The starting design is a 119-residue nanobody (VHH), and the predictions give it no settled position on its target, a polymorphic toxin type 50 domain-containing protein from Enterococcus. Every structure and binding effect described here is computed, not measured.

The target, possibly one domain of the full protein: MKDFRYDNKYDNIRSKINAEKFNRHIRGTKEYEAYLARGTRTGQAPSYLTISAKKAQQLISENVKDFNIAKQRIDFGSNIGYYVDQKTGKTQATTVGVVHVSKTGIHIVPTRPRGG

The starting binder: QLQLVESGGGLVQAGGSLRLSCTASGRFEVMGWFRQGPGKEREFVALIDLEDGDTYYADSVKGRFTISRDNAKNTLYLQMNSLKSEDTAVYYCAASLDYDAFGDEYDYWGKGTRVTVSS

A model of the two together, with the target as the first chain:
Amino acid sequence: MKDFRYDNKYDNIRSKINAEKFNRHIRGTKEYEAYLARGTRTGQAPSYLTISAKKAQQLISENVKDFNIAKQRIDFGSNIGYYVDQKTGKTQATTVGVVHVSKTGIHIVPTRPRGG
Amino acid sequence: QLQLVESGGGLVQAGGSLRLSCTASGRFEVMGWFRQGPGKEREFVALIDLEDGDTYYADSVKGRFTISRDNAKNTLYLQMNSLKSEDTAVYYCAASLDYDAFGDEYDYWGKGTRVTVSS
Repeated sequence: MKDFRYDNKYDNIRSKINAEKFNRHIRGTKEYEAYLARGTRTGQAPSYLTISAKKAQQLISENVKDFNIAKQRIDFGSNIGYYVDQKTGKTQATTVGVVHVSKTGIHIVPTRPRGG
Repeated sequence: QLQLVESGGGLVQAGGSLRLSCTASGRFEVMGWFRQGPGKEREFVALIDLEDGDTYYADSVKGRFTISRDNAKNTLYLQMNSLKSEDTAVYYCAASLDYDAFGDEYDYWGKGTRVTVSS
């Protein structure tokens, strides 16, 4: 698998959750509501997390080995939230997320469960 | 139906430059470029998150290729500089309605545009 890599000079910054990007996937936040408004043409809500930022940070620390990989799919082994299929609206609980690393931090987006 | 149309491919000498374009007929959350060289599997080249403008590149093109967009024209670009013979491939525009898509999980693909780099 090819790596999407960043310069690792700022690994400590890249290991910390970016609150704004995290909140895009937490129902009830202003970031989530803005993201939801952008998706109105599909008619589908964005995928959303049901874990706290503290729990998400713990899961990242336990499961991410290389913070220079910009995007990676990780099965966290426990429920992290719900995947919403943007074509169909099918909503499924999931243990699987895509970890996104940017210059301003890290966040998790729920994605398709294993097997499905 | 949402569509992606690539253009700008052609024959270019090593060391030269070329700009590819991809015009989208609708709004996507993520767009990117992939390529397939002769006898090789399709591989990631570059992508842009259309919400915040973050860009990502394969190591093999980093520093030489630049992905960008023109929101007014709904068009994605790939500026390719310092081209090498190993850049010879069919280049595909790809896109997703899902923010979390990456790799080969894209549901929308163009037909491709051929780039040939001669020595």

Residues are numbered sequentially along each chain, not by an antibody scheme. Each step mutates the best design so far, called the baseline.

## Step 1: V30T, Y99P, F102L, Y106F

These mutations make binder position 30 more polar and replace three aromatic residues, none with reliable contacts to begin with. The variant is predicted to bring no gain and no loss, so the baseline stays.

It does take up a defined position, with P99 against target Y35 and L102 against target K71, Q72 and V98. Binder T30 and F106 find no lasting partner.

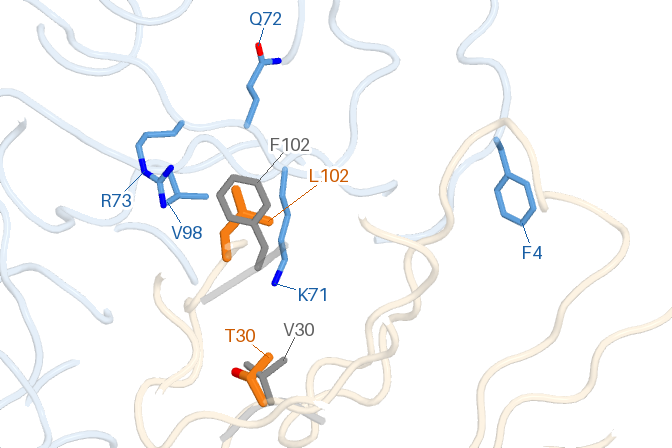
Binder F102L and V30T with target F4, K71, Q72, R73 and V98; old side chains are gray, new ones orange and target residues blue. In every panel, a dashed line is a polar contact in that particular model; the text follows the consensus of the predictions, so the two can differ.

## Step 2: R27K, F102P

The binder is altered by R27K, which keeps a positive charge, and F102P, which trades an aromatic ring for proline. Neither old residue has a known partner. The predicted grip on the target loosens, and both mutations are discarded. With neither design reliably placed, contacts cannot say why.

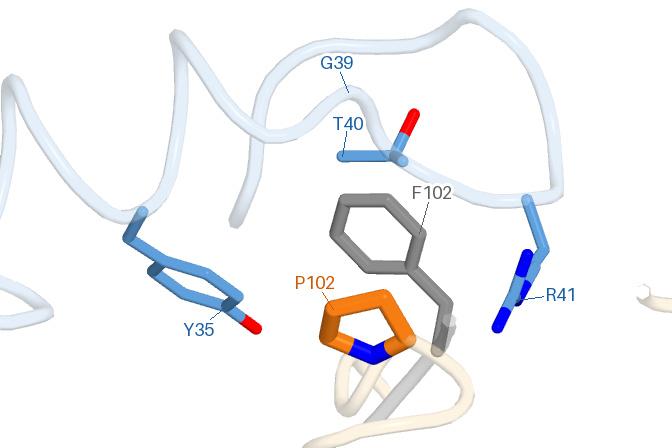
Binder F102P with target Y35, G39, T40 and R41, the old binder laid onto the new pose.

## Step 3: Y99P, F102L

Two mutations from step 1 return, again replacing aromatics whose contacts are unknown. Relative to the baseline, they seem to leave modelled complex formation unaffected, and are not kept. This time the binder's placement remains uncertain.

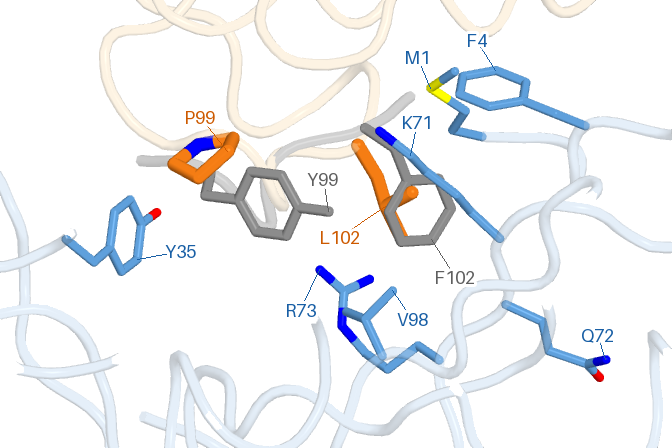
Binder F102L and Y99P with target F4, Y35, K71, Q72, R73 and V98.

## Step 4: L97F, Y99P

Y99P now comes with L97F, which enlarges a hydrophobic side chain that has no established contact. This variant is one to drop, predicted to bind worse. It finds no dependable position either, leaving the cause open.

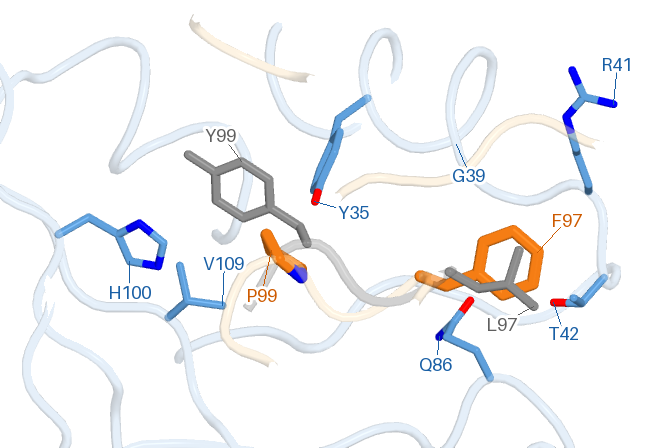
Binder Y99P and L97F with target Y35, R41, T42, Q86, H100 and V109.

## Step 5: Y56K, D98Y

Y56K adds a positive charge to the binder and D98Y removes a negative one, at positions whose partners are still undefined. The computed grip weakens, so the starting design stands. The shift in charge may be unwelcome, but there are no trustworthy contacts to check that against.

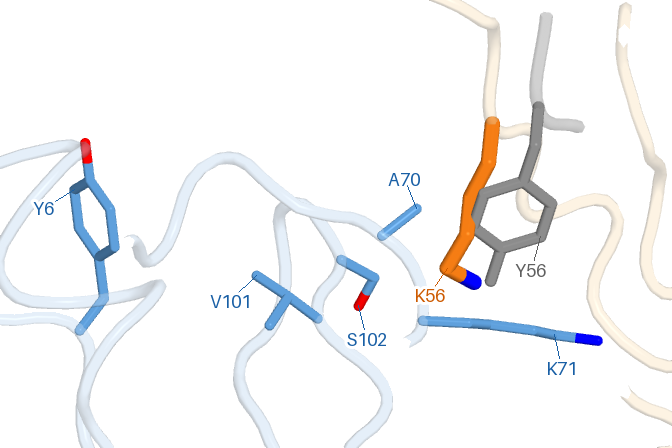
Binder Y56K with target Y6, A70, K71, V101 and S102.

## Step 6: D100S, F102L

D100S replaces an acid with a small, neutral hydroxyl side chain, and F102L joins it. Neither old residue can be placed on the target. Relative to the baseline, the pair is predicted to favor complex formation and is carried forward.

The binder now docks clearly. Its S100 rests on target V98 and V109 and hydrogen bonds to target H100, while L102 lies against target F4, K71 and R73. Serine is probably easier than a charged aspartate to bury beside two valines, although D100S is not tested alone.

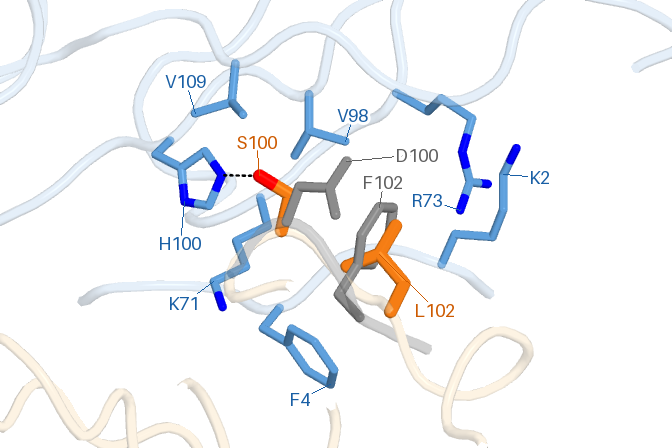
Binder F102L and D100S with target F4, K71, R73, V98, H100 and V109.

## Step 7: D54Y, Y108A

D54Y replaces an acid that grazes target Y6, K21 and S102, and Y108A removes a ring that brushes target K87. The variant is a drop, with far worse predicted binding.

The binder loses its defined position, which such light contacts do not readily explain. One possibility is that its D54 supplies useful negative charge near target K21.

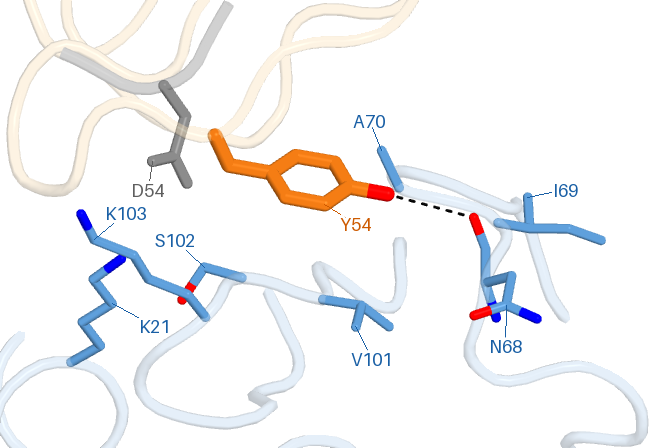
Binder D54Y with target K21, N68, A70, V101, S102 and K103.

## Step 8: L97F, Y99P, E105D, D107S

The binder is altered at four positions. Beforehand, L97 leans on target T42 and D107 on target K87, while E105 forms salt bridges with target R73 and R112. Y99 lies against target H100, H107 and V109, with a hydrogen bond to that H107 and a backbone one to target K71. The predicted grip tightens, and all four mutations enter the baseline.

F97 spreads across target R41, T42 and Q86, and binder D105 keeps both bridges. Binder P99 and S107 make only light contact. S100 switches its hydrogen bond to target T111, and Y56 leaves target F4. A broader ring and a stiffer loop may help, though neither can be singled out. L97F and Y99P fared worse in step 4, so their effect appears to depend on the surrounding sequence.

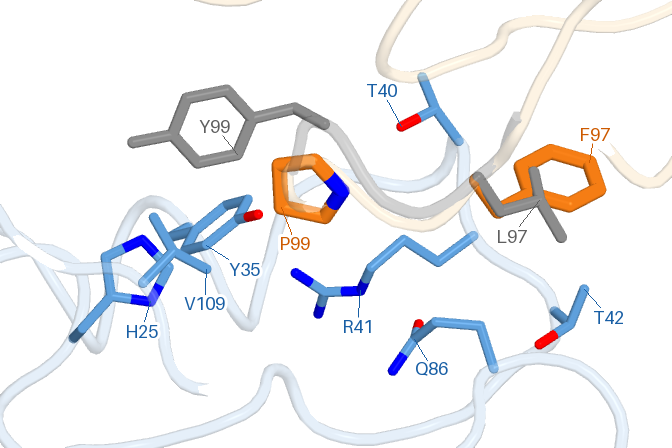
Binder Y99P and L97F with target H25, Y35, R41, T42, Q86 and V109.

## Step 9: R27D, E51Y

R27D reverses the charge of a residue with no regular partner. E51Y replaces an acid that lies along target R24 and forms salt bridges with it and target R38. Relative to the baseline, the mutations seem to favor modelled complex formation, and both stay.

D27 now pairs with target R38 and rests on target R41. Y51 keeps the packing against target R24 and hydrogen bonds to target E20, while binder E29 gains a bridge to that same arginine. The likely benefit is that both arginines keep acidic partners while a ring joins the interface.

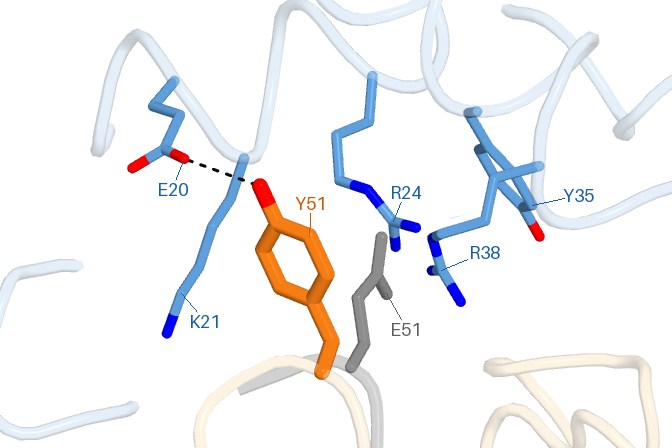
Binder E51Y with target E20, K21, R24, Y35 and R38.

## Step 10: D27R, S100T, D105E, S107D

Three reversions affect D27, which meets target R38 and R41; D105, bridged to target R73 and R112; and S107, which skims target K87. S100T adds a methyl beside target V98, V109 and T111. The prediction for this variant is no gain, no loss, and the baseline holds.

The binder shifts. R27 lacks the aspartate's salt bridge, but D107 gains one with target K87. Binder T100 and E105 preserve their predecessors' contacts. Gains and losses, here and elsewhere, plausibly cancel.

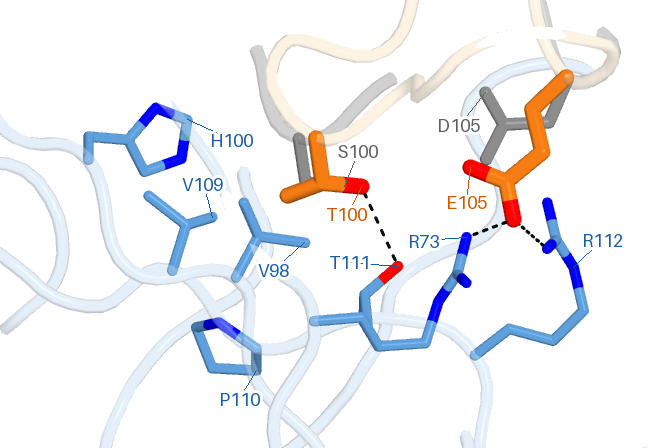
Binder S100T and D105E with target R73, V98, V109, T111 and R112.

## Step 11: E29Y, D52A

E29Y and D52A remove two binder acids. E29 bridges to target R24 and R38 and touches target Y35, while D52 pairs with target K21. The computed grip loosens, and the mutations are set aside.

Y29 still touches target Y35, and A52 only grazes target H100. As the binder moves, D49 gains a bridge to target K71 and D105 loses one to target R73. Giving up charge pairs on such a basic surface is the likely cost, though the two mutations need not share it equally.

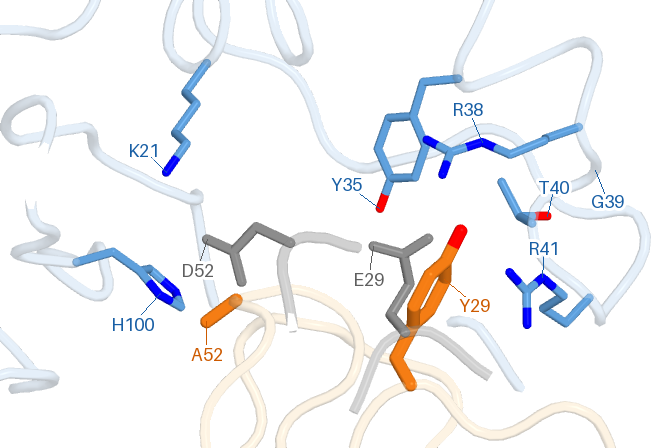
Binder E29Y and D52A with target K21, Y35, R38, R41 and H100.

## Step 12: E29A, A101F

E29A trims the same glutamate away from target R24, R38 and Y35, and A101F enlarges a residue with no consistent contact. Relative to the baseline, the pair is predicted to favor complex formation, making this the new baseline.

A29 just reaches target R38, and F101 makes a backbone hydrogen bond to target K71. The binder resettles, bringing Y51 onto target Y35 and R38 and D52 onto target R24, at the cost of a few other contacts. Alanine may leave room for this arrangement where glutamate or tyrosine would not. A backbone bond needs no aromatic ring, so any help from F101 may come through loop shape.

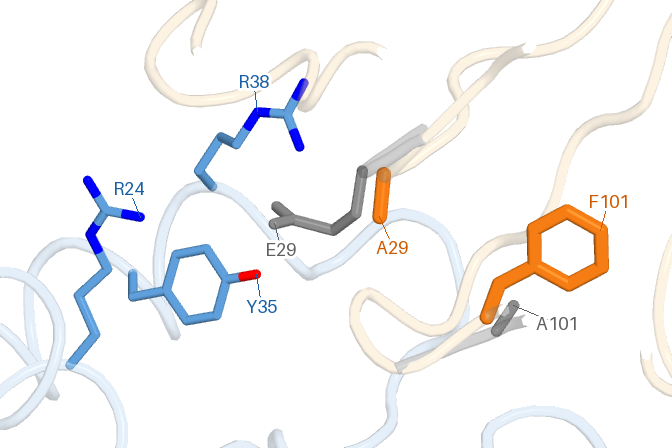
Binder E29A and A101F with target R24, Y35 and R38.

## Step 13: Y51N, D52G, D54E, D104Y

Y51N removes the ring lying on target R24, Y35 and R38, and D52G removes the acid bridging target K21 and R24. D54E lengthens an acid bonded to target K21 and S102, while D104Y replaces one that skims target R73 and R112. This variant is a drop, expected to bind far worse.

No reliable docking remains. Stripping two neighboring side chains from the basic patch is a plausible cause, but four simultaneous mutations prevent a firm assignment.

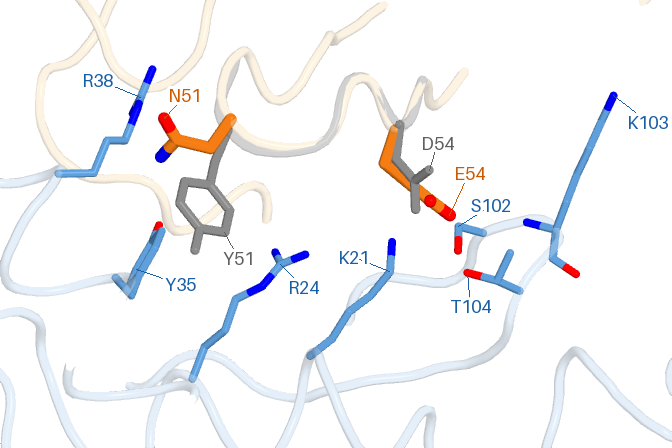
Binder Y51N and D54E with target K21, R24, Y35, R38 and S102, the variant laid onto the earlier pose.

## Step 14: Y51A, F97T, S100M, F101K

These mutations alter Y51 on target R24, Y35 and R38; F97 on target T42; S100 at target V98, V109 and T111; and F101, with its backbone bond to target K71. The predicted grip loosens sharply, and none is kept.

The binder can no longer be placed with confidence. Losing three rings may remove too much packing, and methionine may be too large for a spot that accepts serine or threonine.

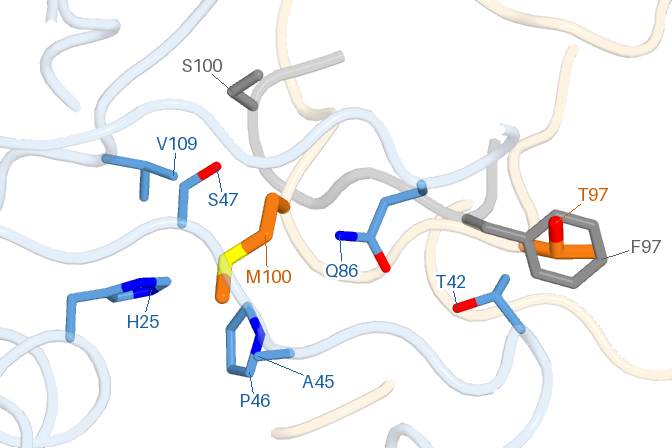
Binder S100M and F97T with target H25, T42, Q86 and V109, the variant laid onto the earlier pose.

## Step 15: D54L, D98N

D54L replaces an acid with a salt bridge to target K21 and a hydrogen bond to target S102. D98N neutralizes one resting on target Q86. Relative to the baseline, they seem to strongly disfavor modelled complex formation, and are rejected.

Again the placement becomes uncertain. Leucine's side chain can make neither bond, and both mutations remove negative charge. Every variant that changes binder D54 or D98 fares worse, though always with other mutations present.

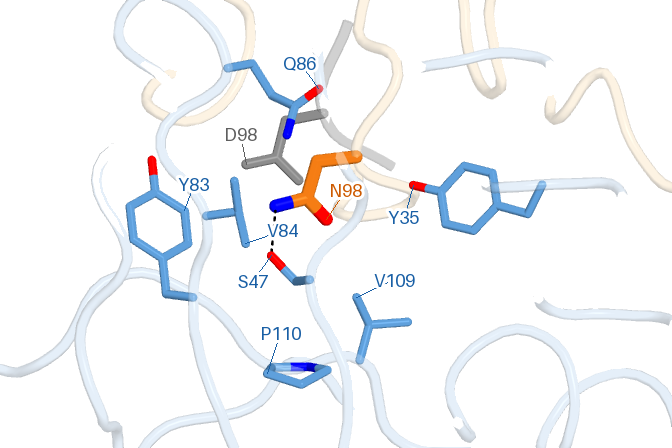
Binder D98N with target Y35, S47, Y83, Q86 and V109.

## Step 16: F97L, P99D

F97L shrinks the residue on target T42. P99D replaces a proline that now sits on target Y35, with backbone hydrogen bonds to target K71 and H100. The variant is a drop, predicted to bind far worse.

The new contacts look attractive: L97 touches target T42 and Q86, and D99 bridges to target R24 and hydrogen bonds to target H25 and Y35. But the binder shifts, and Y56 loses its packing on target H100 and V101, as does D52 on target R24. A more flexible loop or the cost of burying a charge may outweigh the added bonds.

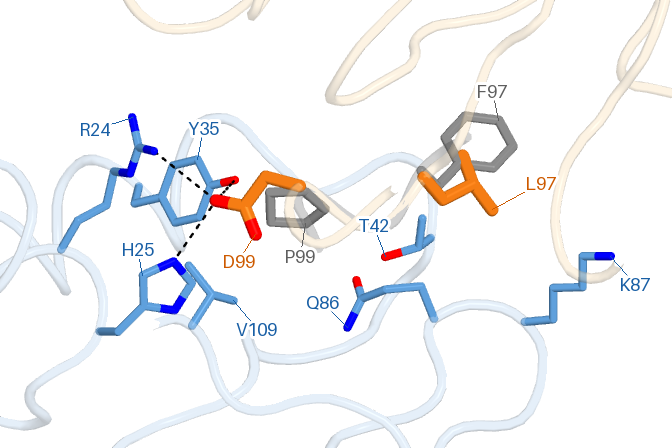
Binder P99D and F97L with target R24, H25, Y35, T42, Q86 and V109.

## Step 17: A29E, Y106F

The binder is altered by A29E, restoring glutamate where alanine brushes target R38, and Y106F, removing the hydroxyl from a ring against target R112. Its computed grip becomes much looser, and the baseline is retained.

E29 recovers its bridges to target R24 and R38, but Y51 leaves target Y35 and R38, and binder F106 has no stable contact. This mirrors step 12 and suggests that binder positions 29 and 51 compete for one patch. The lost hydroxyl may matter too.

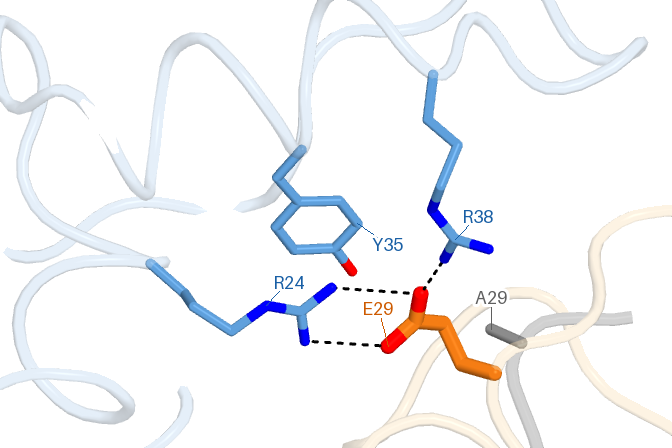
Binder A29E with target R24, Y35 and R38.

## What the target wants

The best design comes from step 12. It carries R27D, E29A, E51Y, L97F, Y99P, D100S, A101F, F102L, E105D and D107S, and is predicted to bind far better than the start, with a confidently modelled interface.

Its sequence: QLQLVESGGGLVQAGGSLRLSCTASGDFAVMGWFRQGPGKEREFVALIDLYDGDTYYADSVKGRFTISRDNAKNTLYLQMNSLKSEDTAVYYCAASFDPSFLGDDYSYWGKGTRVTVSS

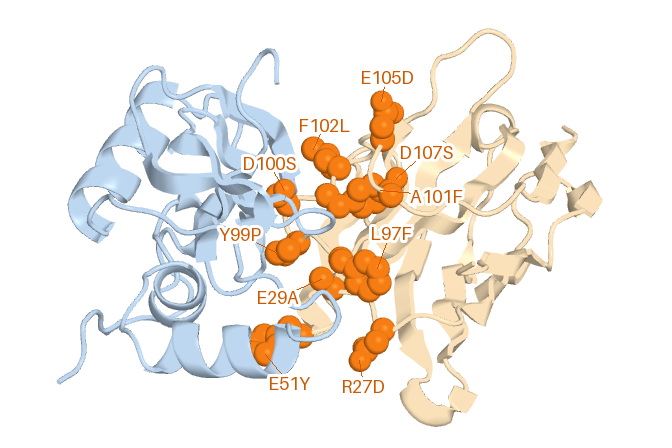
The whole final complex, with the target pale blue, the binder pale orange and side chains that differ from the start as orange spheres.

The predictions favor well-placed acids facing this target's basic residues: D27 at target R41, D52 at target K21 and R24, and D54 at target K21. They also favor aromatic packing, with Y51 on target R24, Y35 and R38, Y56 across target A70, K71 and H100 to S102, and Y106 on target R112.

In the binder's long loop, the preferred combination is F97 on target T42, a rigid P99 on target Y35, a small hydroxyl side chain at 100 beside target V98, V109 and T111, and F101 and L102 along target K71.

The changes to avoid, all judged from grouped mutations, are replacing the binder's aspartates at 52, 54 and 98, shrinking its Y51, or putting an acid at 99 or a long side chain at 100. An extra salt bridge is not always a predicted gain: at binder position 29, the favored design has alanine, apparently leaving room for Y51 to pack.